# Reshaping a minibinder for a GyrI-like protein

The target is a GyrI-like domain-containing protein from Bacillales.

Target sequence: MNYKIEEKQAFEMFGVSTLVNADDENPFIEIPAFWTRCISDGTVNRIRTVAGLGDTSQIHGVLYNKKQENLSYMIGYFLPQSGLPDGFEKLQIPPQTYAIFSTGLYADGQSNIQDFWKRIWGEWFPSSNYESANGPELEMTYDRGNNMYEMEIWIPVVKKFGS

Starting binder: GVRELYERFQRQGDAGGEELLAEALAELREEAAAYASDPNNEIREIGRVFANELESVEANAKSVESALRALVIQADVFDEAVDRVRANQ

Binding has not been measured, and every structure and effect described here is a computed prediction.

## Binder helices 3 and 4

Trial 1 takes the starting binder as the reference. Its E45, on helix 3, rests against target I39 and forms a salt bridge with target R48. Does the swap E45F damage the interface?

Result: Yes, predicted binding suffers badly. The variant cannot be placed reliably on the target, probably because phenylalanine leaves the arginine without its charged partner.

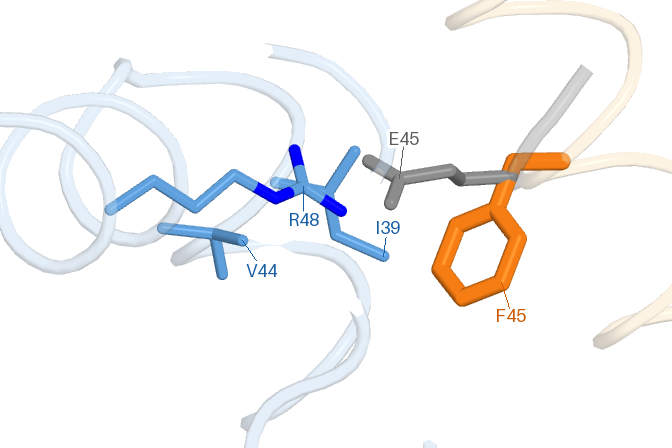
E45F beside target I39, V44 and R48, with the old side chain gray, the new one orange and target residues blue. Throughout, dashed lines are the polar contacts of just the one model drawn; the text counts only contacts that most of the models share.

Trial 2 moves to helix 4, where binder V77 meets target A33. What is the verdict on V77W?

Result: Unfavourable, with much weaker binding expected. No dependable bound arrangement emerges, which suggests that tryptophan is too bulky for this spot.

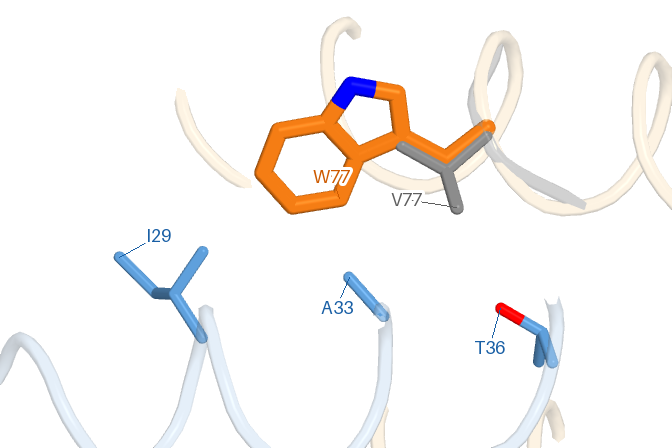
V77W laid onto the earlier design's pose, with target I29, A33 and T36.

Binder S56, on helix 3, touches target Q114 and hydrogen-bonds to it. In trial 3, does S56Q leave binding increased, decreased or unchanged?

Result: Essentially unchanged, by prediction. Glutamine still touches target Q114 but bonds to target N112, apparently an even trade. The reference keeps serine.

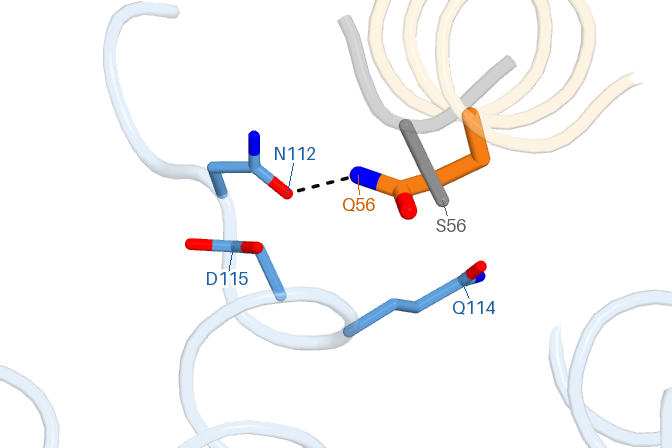
S56Q with target N112, Q114 and D115.

Trial 4 returns to the valine facing target A33. Does V77S outperform the reference?

Result: No, it is predicted to fall far short, with no convincing placement on the target. Since small, polar serine and large tryptophan both fare badly, the site seems to need a modest nonpolar side chain.

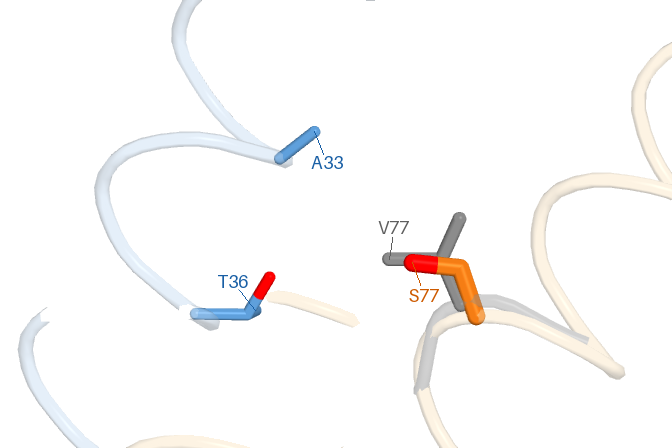
V77S laid onto the earlier design's pose, with target A33 and T36.

Trial 5 concerns binder E42 on helix 3, which leans on target I39 and hydrogen-bonds to target N45. Does E42T harm the interface?

Result: No, it is predicted to benefit binding, and the variant becomes the reference. Threonine keeps the I39 contact without the hydrogen bond. Elsewhere, binder N60 meets target Q114, while binder R84 nears the like-charged target R37. These mixed changes do not clearly explain the gain.

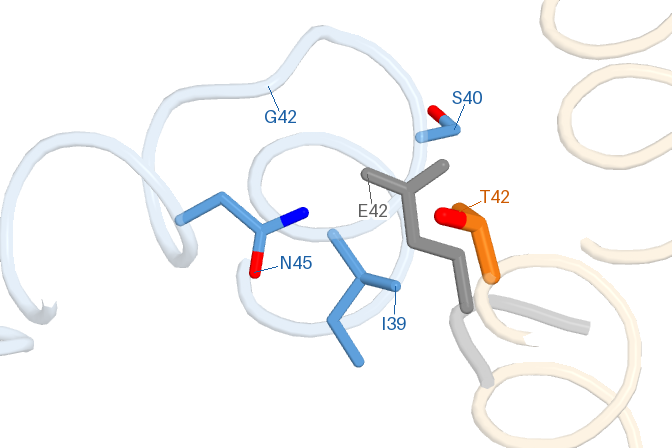
E42T with target I39, S40, G42 and N45.

Binder A81, on helix 4, only grazes target T36 and S40. How should we judge A81I in trial 6?

Result: Unfavourable, with far weaker predicted binding and no trustworthy model of the complex. The gap here may be too narrow for a branched side chain.

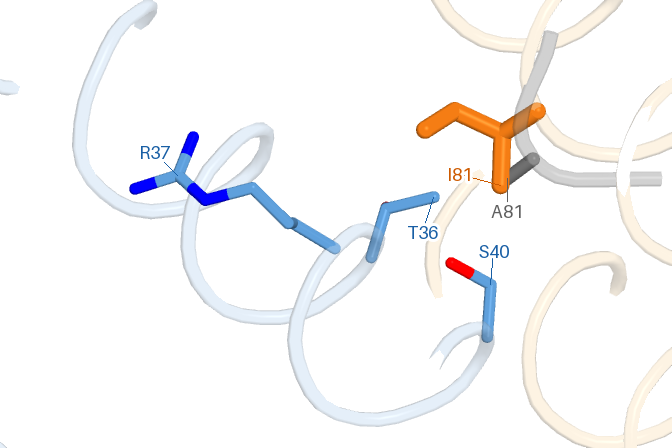
A81I with target T36, R37 and S40.

## Around the target's loops

Binder A36, on helix 2, has no lasting contact with the target. In trial 7, does A36R increase binding, decrease it or leave it alone?

Result: Predicted binding increases, and the swap is carried forward. Arginine lies against target D108, forms a salt bridge with it and hydrogen-bonds to its backbone. Its length and positive charge probably recruit a partner beyond alanine's reach.

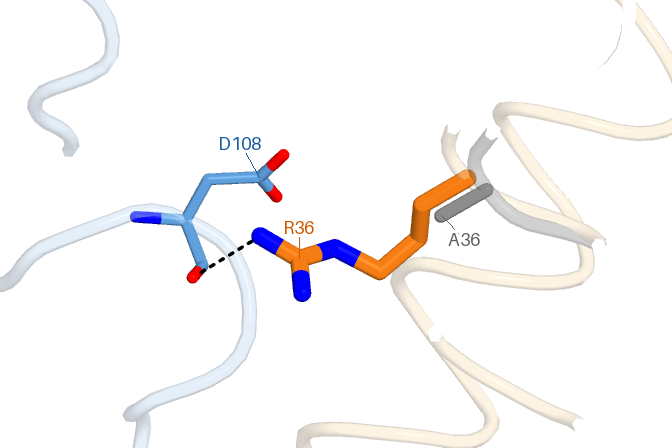
A36R with target D108.

Trial 8 takes up K62, a binder loop residue salt-bridged to target D24. Is it fair to say that K62L beats the reference?

Result: No, the two are predicted to be on par, and lysine stays. Leucine merely brushes target E25. The lost bridge may be worth little, as is common for charge pairs exposed to water.

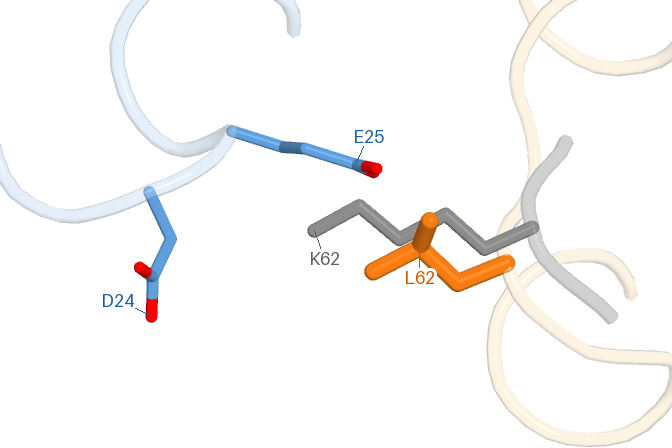
K62L with target D24 and E25.

Binder N52, on helix 3, hydrogen-bonds to the backbone of target G109, Q110 and S111, nestling against G109 and S111. Does N52L, in trial 9, damage the interface?

Result: Yes, binding is expected to suffer. Leucine scarcely reaches target S111. Binder V49 gains contact with target P32, but binder A51, N60 and V77 lose theirs with target G109, Q114 and A33, respectively. The asparagine amide probably anchors the loop through bonds that a hydrocarbon cannot make.

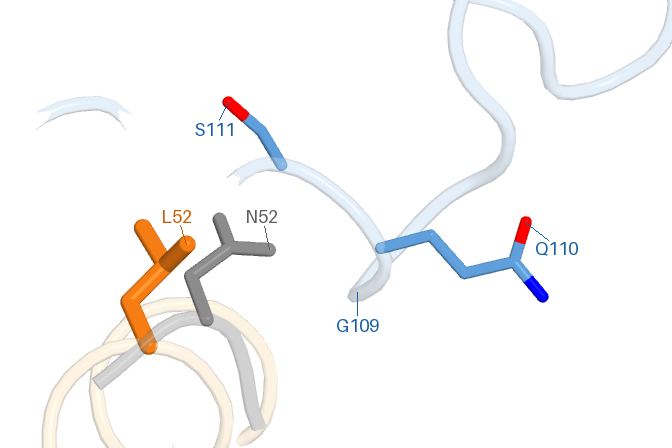
N52L with target G109, Q110 and S111.

Next door, binder A51 sits against target G109. What is the verdict on trial 10, A51Y?

Result: Neutral, with predicted binding about the same, so alanine remains. Tyrosine also meets target G109, while binder N52 loses its hold on target S111. Any benefit from the ring may be offset by that loss.

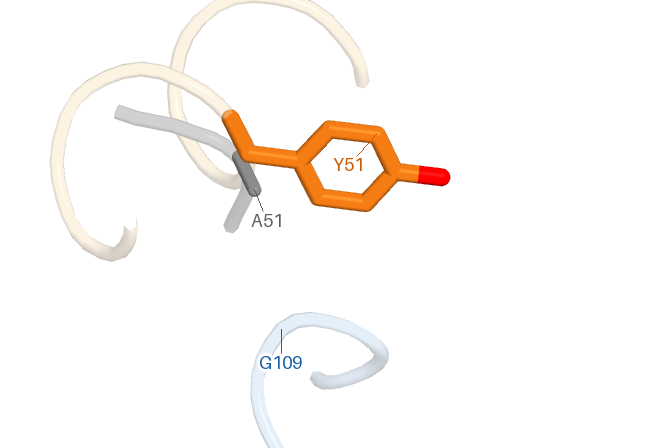
A51Y with target G109.

Trial 11 revisits binder K62 and its salt bridge to target D24. Is binding with K62G stronger, weaker or unchanged?

Result: About unchanged in the prediction, and the reference stands. Glycine makes no persistent target contact, which, together with the leucine result, suggests that the bridge is dispensable.

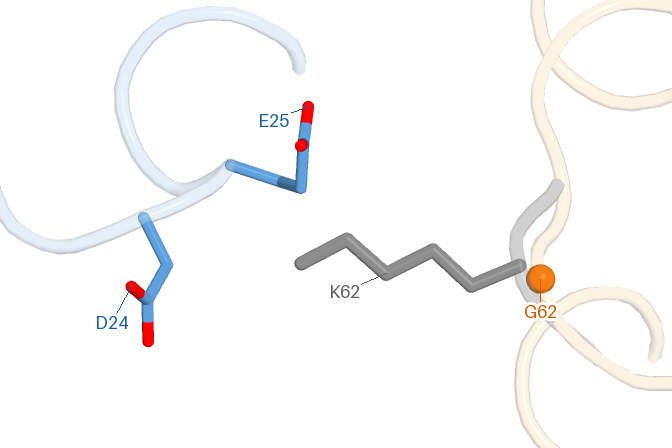
K62G with target D24 and E25.

## Across the binder's helical face

Binder E53, on helix 3, lies against target P32. Does E53F outperform the reference in trial 12?

Result: Yes, it is predicted to bind better and becomes the reference. The ring contacts target F28 and P32, a nonpolar patch that likely suits it better than a carboxylate. Binder V49 gains contact with target P32 and W35, and binder Q74 with target I29. Meanwhile, binder N52 loosens from target G109 and Q110, and binder R84 from target D41.

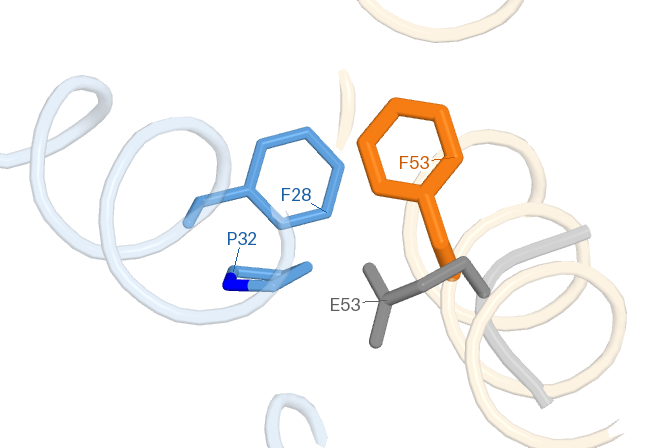
E53F with target F28 and P32.

Further along helix 3, binder E55 only skims target G109, S111 and N112. Does E55N, in trial 13, hurt the interface?

Result: No, modelled binding improves, and the swap is kept. Asparagine hydrogen-bonds to the backbone of target G109 and S111 and touches target N112. The gain could come from these bonds or from removing a negative charge near the loop's carbonyls.

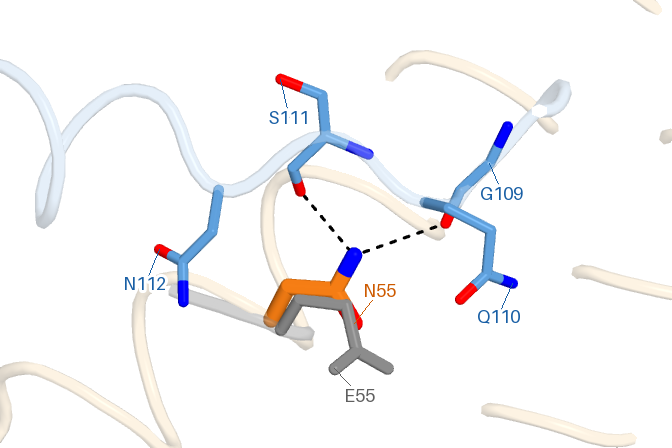
E55N with target G109, Q110, S111 and N112.

Binder T42 rests on target I39. What should we make of trial 14, T42E, which restores the starting residue?

Result: Neutral, with expected binding much the same, so threonine stays. Glutamate keeps target I39 and regains the bond to target N45, while binder I46 picks up target T36. Threonine's earlier advantage seems to depend on the surrounding design.

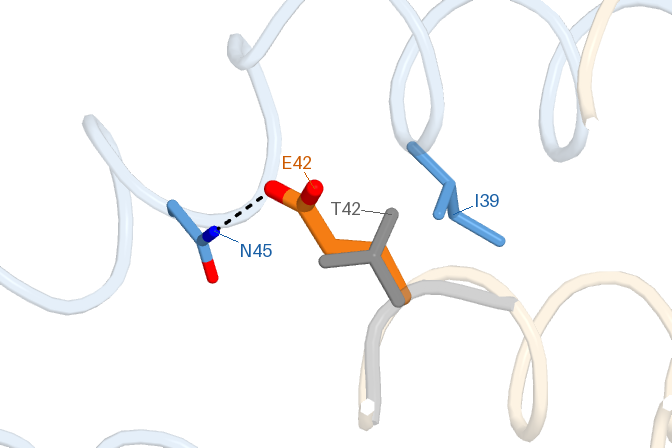
T42E with target I39 and N45.

On helix 4, binder F78 presses against target T36. In trial 15, does F78V raise binding, lower it or make no difference?

Result: Predicted binding rises, and valine joins the reference. It hardly reaches target T36, but binder Q74 leaves target I29 to touch P32 and hydrogen-bond to T36. Binder N52 recovers its bond to the backbone of target Q110, although binder V49 loses target W35. Removing bulk may let the neighbours settle more comfortably.

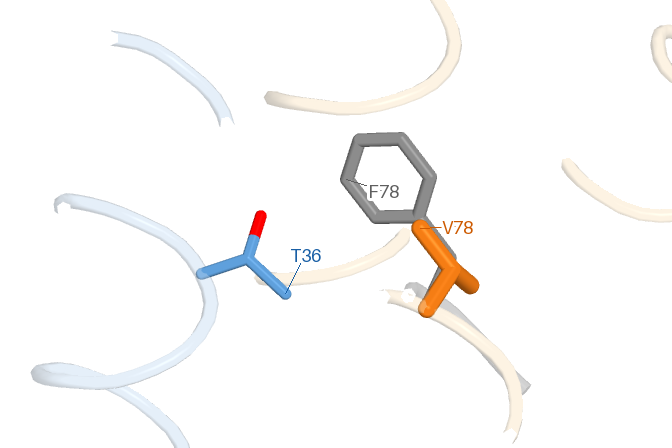
F78V with target T36.

## Helix 3 beside target G109

Binder N55 hydrogen-bonds to the backbone of target G109 and S111. Does N55L surpass the reference in trial 16?

Result: No, predicted performance is on par, and asparagine is retained. Leucine lies against target Q110 and N112. Either this packing makes up for the bonds, or the earlier gain comes mainly from shedding glutamate's charge.

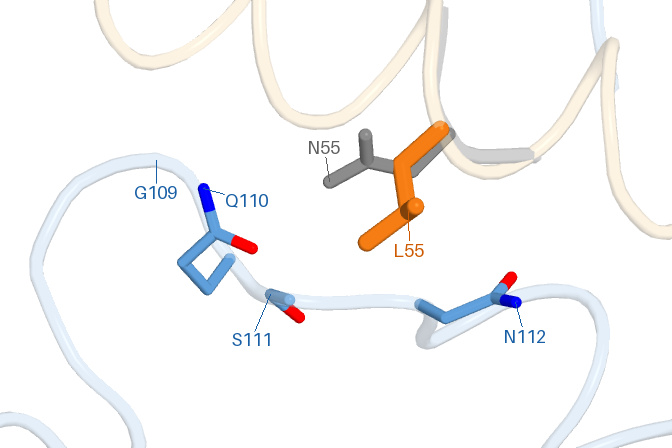
N55L with target G109, Q110, S111 and N112.

Trial 17 returns to binder A51, in contact with target G109. Does A51S weaken the interface?

Result: No, binding is predicted to hold, and the reference keeps alanine. Serine still touches target G109, though binder R36 loses its bond to the backbone of target D108. With tyrosine also tolerated, this position appears permissive.

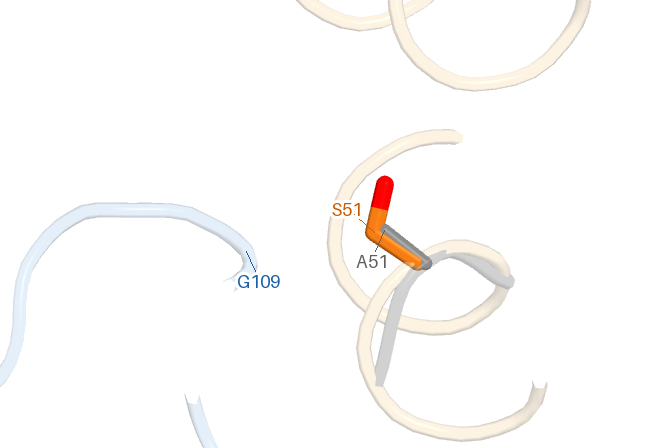
A51S with target G109.

## The whole interface

The best design comes from trial 15 and carries A36R, E42T, E53F, E55N and F78V. It is predicted to bind far better than the start, with a confidently modelled interface.

Final binder: GVRELYERFQRQGDAGGEELLAEALAELREEAAAYRSDPNNTIREIGRVFANFLNSVEANAKSVESALRALVIQADVVDEAVDRVRANQ

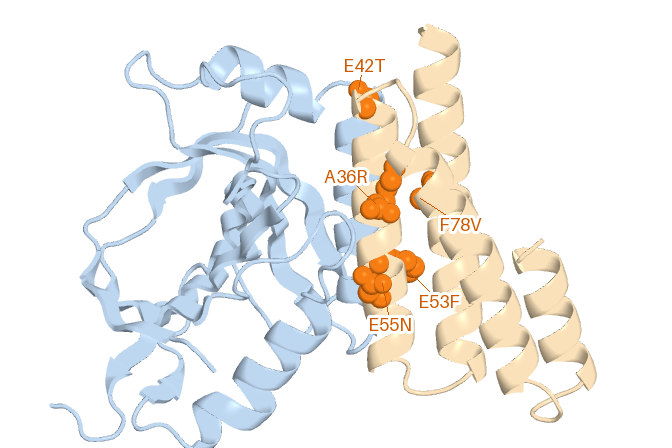
The final complex, with the target pale blue, the binder pale orange and side chains that differ from the start as orange spheres.

What does this target want from a binder? Along its D108 to N112 loop, the predictions favour arginine at binder position 36, a backbone-bonding asparagine at 52 and an uncharged residue at 55. Against its helical surface, they favour glutamate at binder position 45 to pair with target R48, an aromatic ring at 53 near target P32, and compact valines at 77 and 78.

Binder positions 51, 56 and 62 tolerate the swaps tried, and the preference at 42 appears to depend on context. The predictions argue against replacing binder E45 or N52 with nonpolar residues, making V77 much larger or small and polar, or adding bulk at A81.